The target was a DUF6968 domain-containing protein from Pseudomonadota.

Target sequence (residues unprefixed below): MSTEQDDFQVSLERRLKVQRNPDSIVDIIIQIGYPKWTEPDIEARCPVAIRGDLGRVSDIAGIDPIDAMKNALTFVETYLKQKDSQTKVLWPDGESYF

Starting antibody Fv (heavy chain H:, light chain L:, each numbered sequentially): VH: QVQLQQPGTDLVKPGASVKLSCKASGYILTAPFFHWVKQRPGQGLEWIGNIWNDLGFSNQNEKFKNKATLTVDKSSSTAYMHLSSLTSEDSAVYYCAIDFDGDVYWGQGTTLTVSS VL: DIVMTQSQKFMSTSVGDRVSVTCKASQNVGNELAWYQQKPGQSPKALIYSASNRQSGVPDRFTGSGSGTDFTLTISDVQSEDLTEYFCEQYYRHPFTFGGGTKLEIK

Predicted complex (target, then binder):
């Protein structure tokens, strides 16, 4: 039983590949947790990890749980776009993600 | 190619505050995460927290939540760490680092001395 | 907090030897483990990320292995410049934490 030892419960997950150079393709996993209030009615945070890459990222803040989730998704999209400009981000079948 | 510039030293008195800077330059600067790490002689390395250059989202080690405040200036790719209520326990080398695409790059560190 | 333990603070070796530095995590960190080298008076230099991937520009004599809780940095054909200090770091869970370090010394 490792769920109590896990960093956060995963609500959304996406498996991708990154081609760093022609000879290096590695798996990464985007994980987004459940957003929750950290200061009631003032701030919520959403856990994020990019396994196989950045690892555990920051908890992403928002003014409520929905905003925190939106900001977490925005972070992931922004990061992946930057990564794709320098390496190639791929779906598991090898198709370009962007 | 990626370089992080930090001031080499800073000497401050107990009870004062200081703002440490870390300027990133190079070909990959649109959205890095800046990390801050403290190293005291004989105490090893402690992660203080990180901040994302694009939207300023940050996380901190709970140990430092009342000591350090992290900010970033996206336009200049410069991260800042404000340390308040300085004591001798804050005397250390403070490193910034960026984590990008699996590679990690470290600044040269700022040696902070808190002395009366 | 996840405690990272490098049980040997000092290890003796000779130029040309093979040496292994170990790191144990107090709980499973998957493969989100990095290794750093730090020479006296210098900032850390990244060697390994994701337990086994060398950072760009790191010589082939550095290899990382392990997953979960037990990790090893192996240096083959030790060079004189390798006789310095090595730290592991987990980046699986906040706060990120470092091992206490292992200093390689000449035998």

All structures and outcomes here were computed predictions, and none was measured in an experiment.

The first variant, L:Y92R in CDR-L3, ranked about the same as the starting design, which remained the parent. L:Tyr92 had lain against the target's Arg51 and hydrogen-bonded to it through the backbone. Arginine lost that bond and formed a salt bridge with Asp6, but it also put a positive charge beside Arg51, which may have offset the benefit.

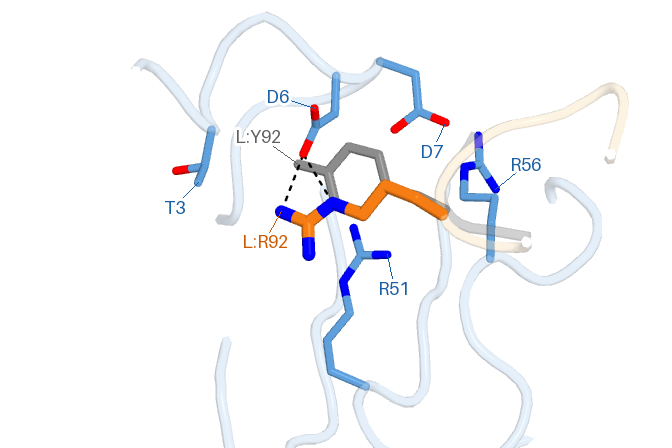
L:Y92R near Asp6, Asp7 and Arg51, with the old side chain gray, the new one orange and target residues blue. Only one of the repeated predictions is pictured each time, with dashes for its possible hydrogen bonds; the text follows the consensus of the predictions, so the two can differ.

H:D99R in CDR-H3 gave a large predicted gain and became the parent. Both side chains rested on Leu54, so the direct contact did not explain the result. Elsewhere, H:Phe100 gained packing on Tyr79, and the backbone of H:Asp101 bonded to Arg20. Reversing a charge in this acidic loop may have helped it settle against the target.

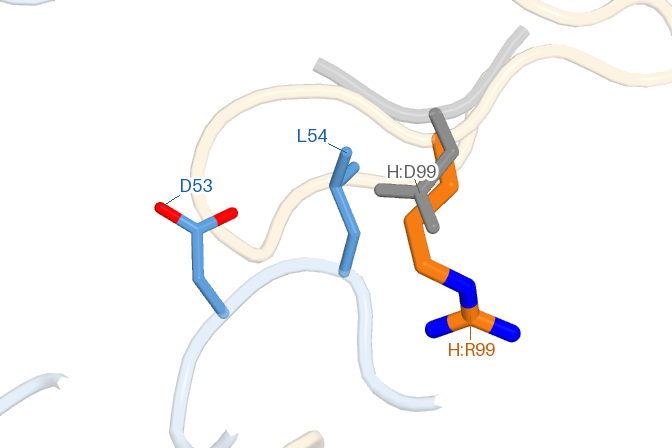
H:D99R with target residues Asp53 and Leu54.

L:E32D in CDR-L1 was predicted to be neutral and was not kept. The shorter acid preserved the salt bridge with Arg51 and the hydrogen bond to the Gly52 backbone, though it no longer reached Gly55. Either length seemed sufficient for the polar contacts.

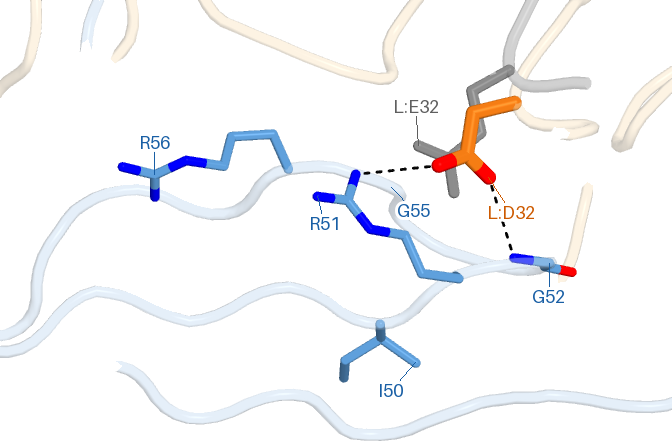
L:E32D with target residues Arg51, Gly52 and Gly55.

With H:F100Y in CDR-H3, predicted affinity fell. Phenylalanine had lain along a target helix, against Tyr79, Gln82, Lys83 and Gln86. Tyrosine gained a hydrogen bond to Gln86 but packed against that residue alone, suggesting that accommodating the hydroxyl drew the ring out of its seat.

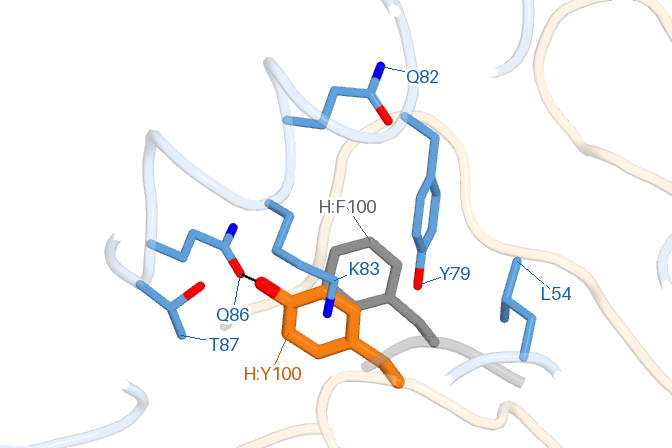
H:F100Y with target residues Tyr79, Gln82, Lys83 and Gln86.

L:Y92R, repeated on the parent carrying H:Arg99, ranked worse. Arginine again paired with Asp6 and sat close to Arg51, this time keeping the backbone hydrogen bond. Repulsion from Arg51 remained a plausible cost, but the contacts did not show why the swap fared worse on this parent.

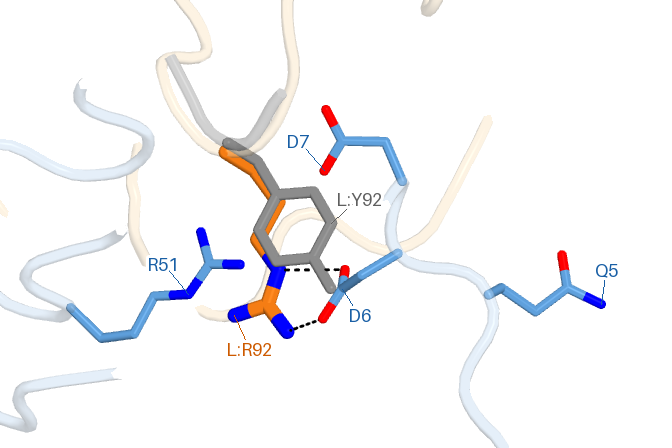
L:Y92R with target residues Gln5, Asp6, Asp7 and Arg51.

Combining H:G102D in CDR-H3 with L:Y92R was predicted to be deleterious. H:Gly102 had only grazed Arg20 and Asp53, whereas aspartate formed a salt bridge with the former while approaching the like charge of the latter. L:Arg92 faced a similar conflict between Asp6 and Arg51. Since L:Y92R alone had already ranked worse, the effect of the aspartate was unclear.

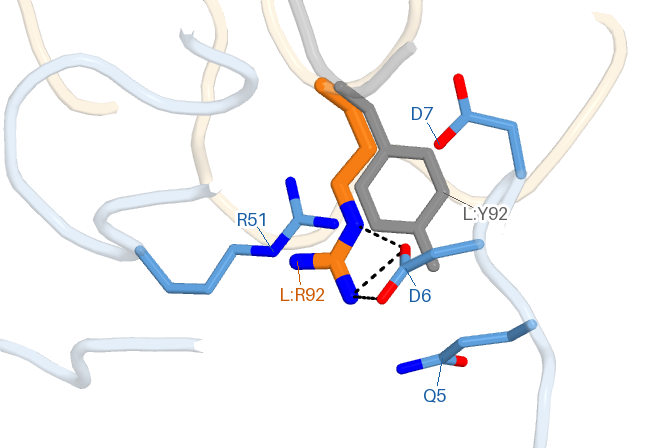
The L:Y92R swap of this pair, near target residues Asp6 and Arg51.

H:F33H in CDR-H1 brought a predicted loss. Phenylalanine had covered Val57, Ser58, Ile60 and Phe75, while histidine retained only Val57 and Phe75. A smaller, more polar ring was probably a poorer match for this largely hydrophobic patch.

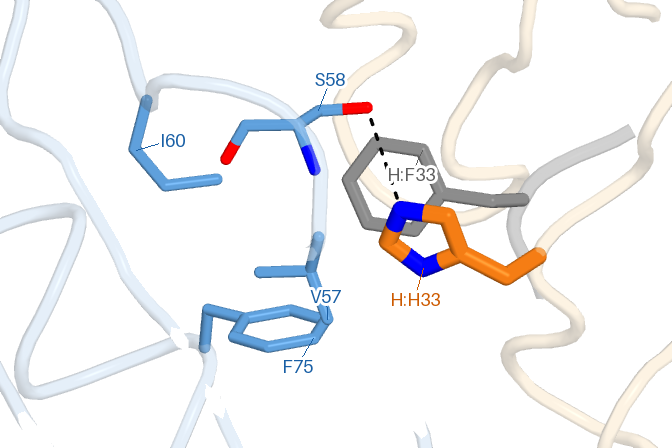
H:F33H with target residues Val57, Ser58, Ile60 and Phe75.

The variant with H:F57P in CDR-H2 ranked worse. Proline stayed against Ala61 but lost the aromatic ring's contact with Ile60, and nearby H:Asn59 lost its hydrogen bond to Ser58. Both proline's short reach and its constrained backbone could have contributed.

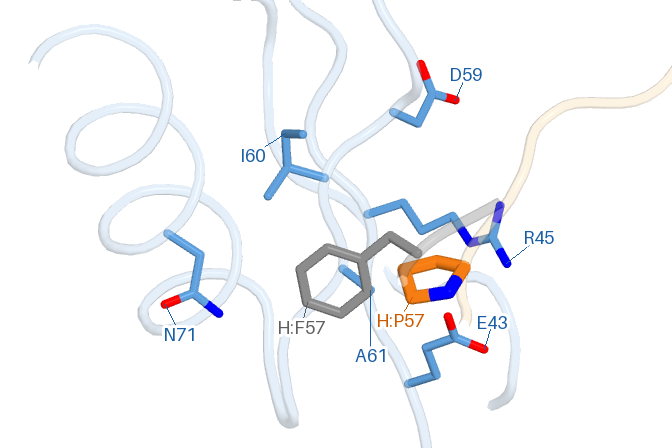
H:F57P with target residues Ile60 and Ala61.

When H:F100A was paired with L:Y91M in CDR-L3, predicted affinity fell sharply. Alanine made no lasting contact with the helix that H:Phe100 had covered. L:Met91 kept the main-chain hydrogen bond with Arg56 but lost tyrosine's packing on Leu54 and Gly55. Removing aromatic surface at both sites likely caused the drop, although their shares could not be separated.

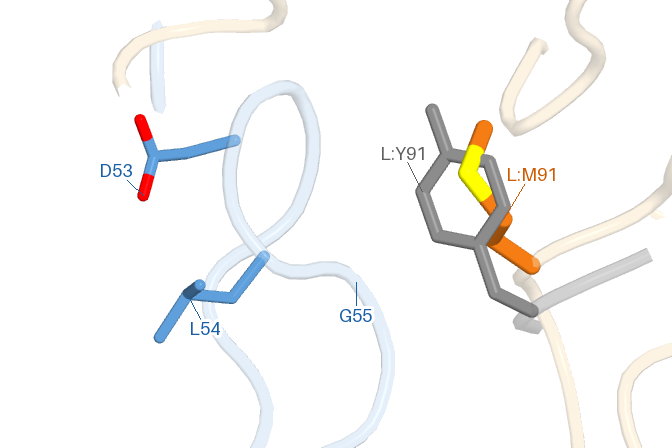
The L:Y91M swap of this pair, near target residues Asp53, Leu54 and Gly55.

H:D101T in CDR-H3 was predicted to be damaging. Aspartate had formed salt bridges with Arg20 and Lys83, whereas threonine kept only a backbone hydrogen bond to Tyr79. Attraction to those basic residues apparently outweighed the cost of placing an acid near Asp53.

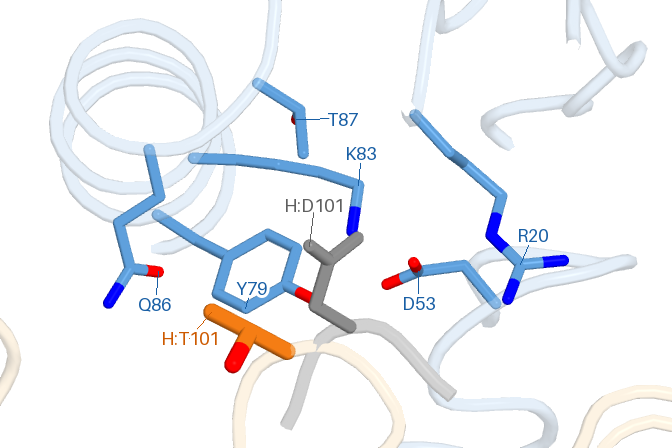
H:D101T with target residues Arg20, Asp53, Tyr79 and Lys83.

L:Y92F was predicted to be tolerated, ranking about level with the parent, and was not adopted. Phenylalanine preserved both the packing and the backbone bond to Arg51 and also touched Asp7. The tyrosine hydroxyl therefore seemed dispensable in this parent.

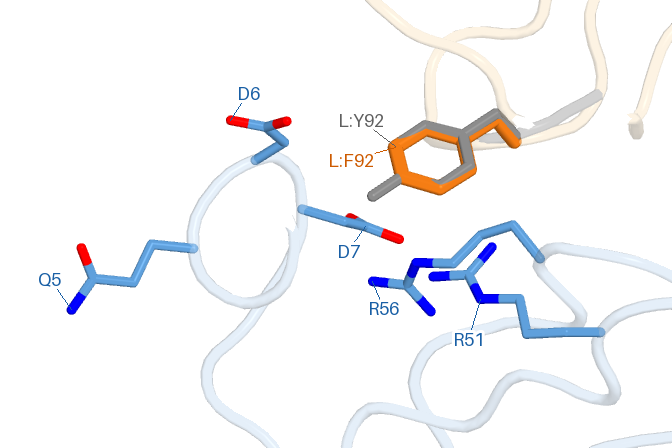
L:Y92F with target residues Asp7 and Arg51.

H:T30H in CDR-H1, together with H:D101A, produced a large predicted loss. Histidine kept the backbone bond to Gln82 but gave up threonine's side-chain bond to it and its packing on Thr78. Alanine lost the salt bridges with Arg20 and Lys83 and scarcely met the target. This fitted the earlier cost of removing that acid, though either swap could have contributed.

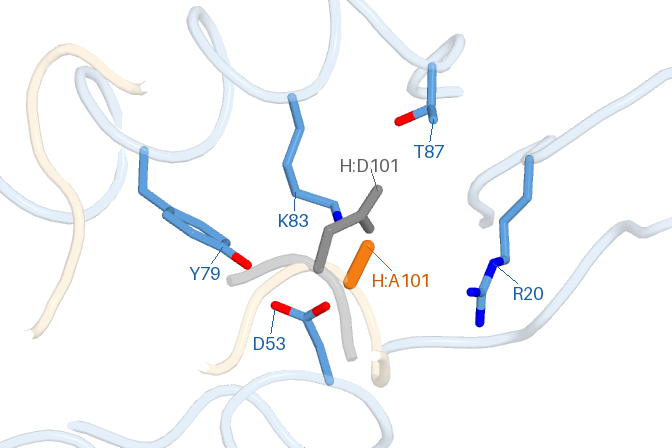
The H:D101A swap of this pair, near target residues Arg20, Tyr79 and Lys83.

With H:G102F, predicted affinity rose, and the variant became the parent. Where glycine had made almost no contact, phenylalanine reached Val18, Arg20, Val26, Ile28, Asp53 and Lys83 of the target, and its backbone bonded to Asp53. Filling this partly hydrophobic space appeared to more than repay the loss of H:Asp101's bonds to Arg20 and H:Arg99's contact with Leu54.

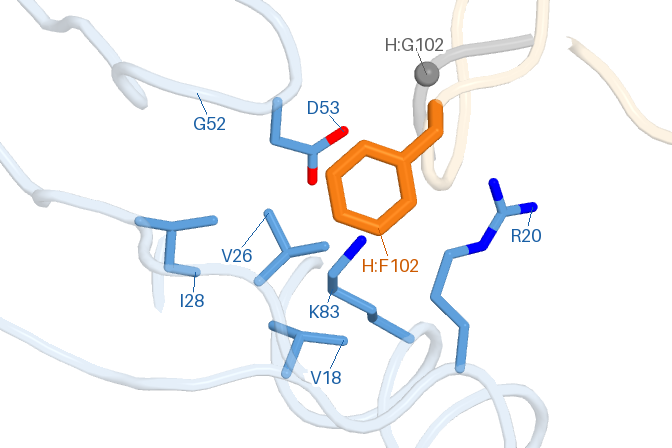
H:G102F with target residues Val18, Arg20, Val26, Ile28, Asp53 and Lys83.

H:F100Y, retried on this new parent, ranked worse. Tyrosine held on to Tyr79 but lost Gln82, Lys83 and Gln86, while neighbouring H:Asp101 parted from Thr87. In both parents, the added hydroxyl came with narrower packing along the helix, the likely source of the penalty.

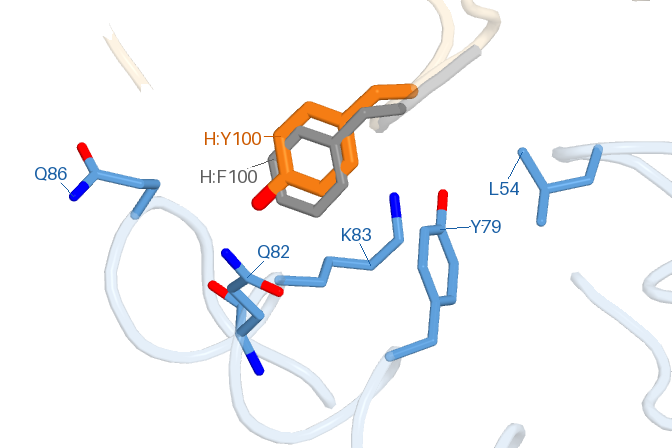
H:F100Y with target residues Leu54, Tyr79, Gln82, Lys83 and Gln86.

The pairing of L:E32D with L:R93K in CDR-L3 was predicted to be deleterious. L:Asp32 kept its polar contacts but no longer packed against Arg51. L:Lys93 stayed on Asp7 without arginine's hydrogen bond to the Gln5 backbone. CDR-H3 also lost contacts with Lys83 and Thr87, so several small losses may have added up.

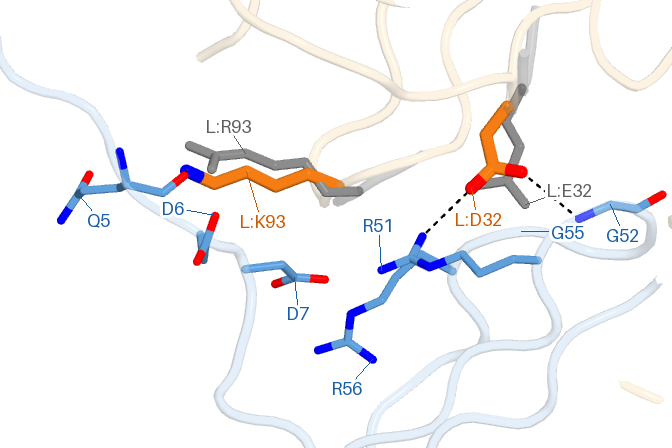
L:R93K and L:E32D with target residues Gln5, Asp7, Arg51 and Gly52.

The pairing of L:R93K with neighbouring L:H94L was predicted to be beneficial, and both swaps were kept. Lysine again touched Asp7 and lost the bond to Gln5. Leucine retained histidine's packing on Arg56 and extended it to Ser58, while hydrogen bonds appeared from H:Asn50 to Ser58 and from L:Tyr92 to Asp6. A better fit of leucine along this strand was plausible, but neither swap was tested alone.

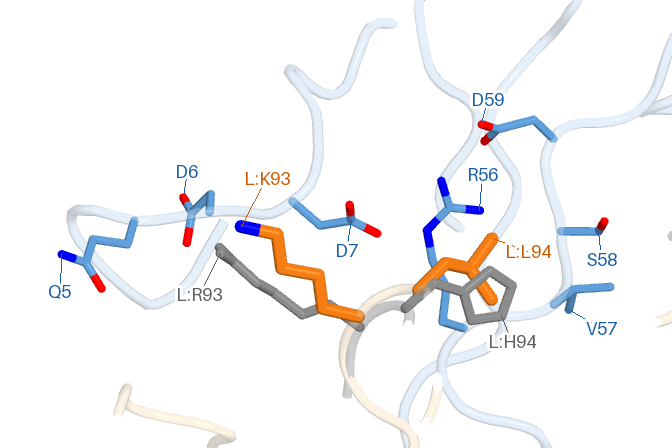
L:R93K and L:H94L with target residues Gln5, Asp7, Arg56 and Ser58.

The best design thus carried H:D99R, H:G102F, L:R93K and L:H94L. It ranked far better than the start, and its interface was predicted with confidence.

Final sequence: VH: QVQLQQPGTDLVKPGASVKLSCKASGYILTAPFFHWVKQRPGQGLEWIGNIWNDLGFSNQNEKFKNKATLTVDKSSSTAYMHLSSLTSEDSAVYYCAIRFDFDVYWGQGTTLTVSS VL: DIVMTQSQKFMSTSVGDRVSVTCKASQNVGNELAWYQQKPGQSPKALIYSASNRQSGVPDRFTGSGSGTDFTLTISDVQSEDLTEYFCEQYYKLPFTFGGGTKLEIK

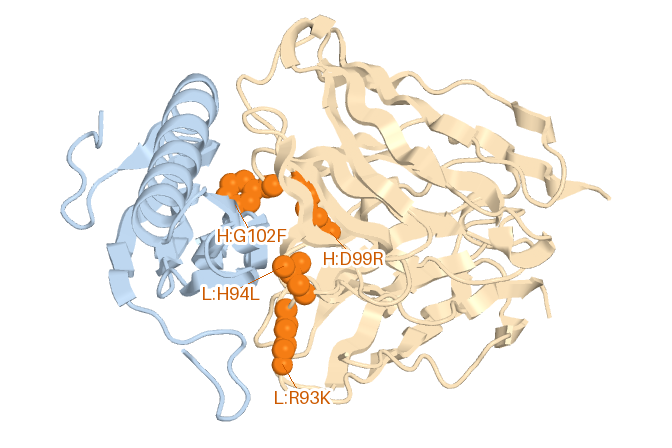
The final complex, with the target pale blue, the binder pale orange and the changed side chains as orange spheres.

Against this target, the predictions favored broad aromatic packing: phenylalanine at H:33 and H:57 on the surface around Val57, Ile60 and Ala61, at H:100 along the Tyr79 helix, and at H:102 beside Val18 and Arg20. They favored an acid at H:101 facing Lys83, and strongly preferred arginine to aspartate at H:99, perhaps through an indirect effect on the loop. In the light chain, the best design kept an acid at L:32 for Arg51 and tyrosine at L:91 over Leu54 and Gly55. Either tyrosine or phenylalanine suited L:92, and leucine at L:94 was favored together with lysine at L:93.

The changes to avoid, by these predictions, were a hydroxyl on the H:100 ring, smaller replacements for the packed aromatics, a neutral residue at H:101, and arginine at L:92, where a new salt bridge came with a like charge beside Arg51.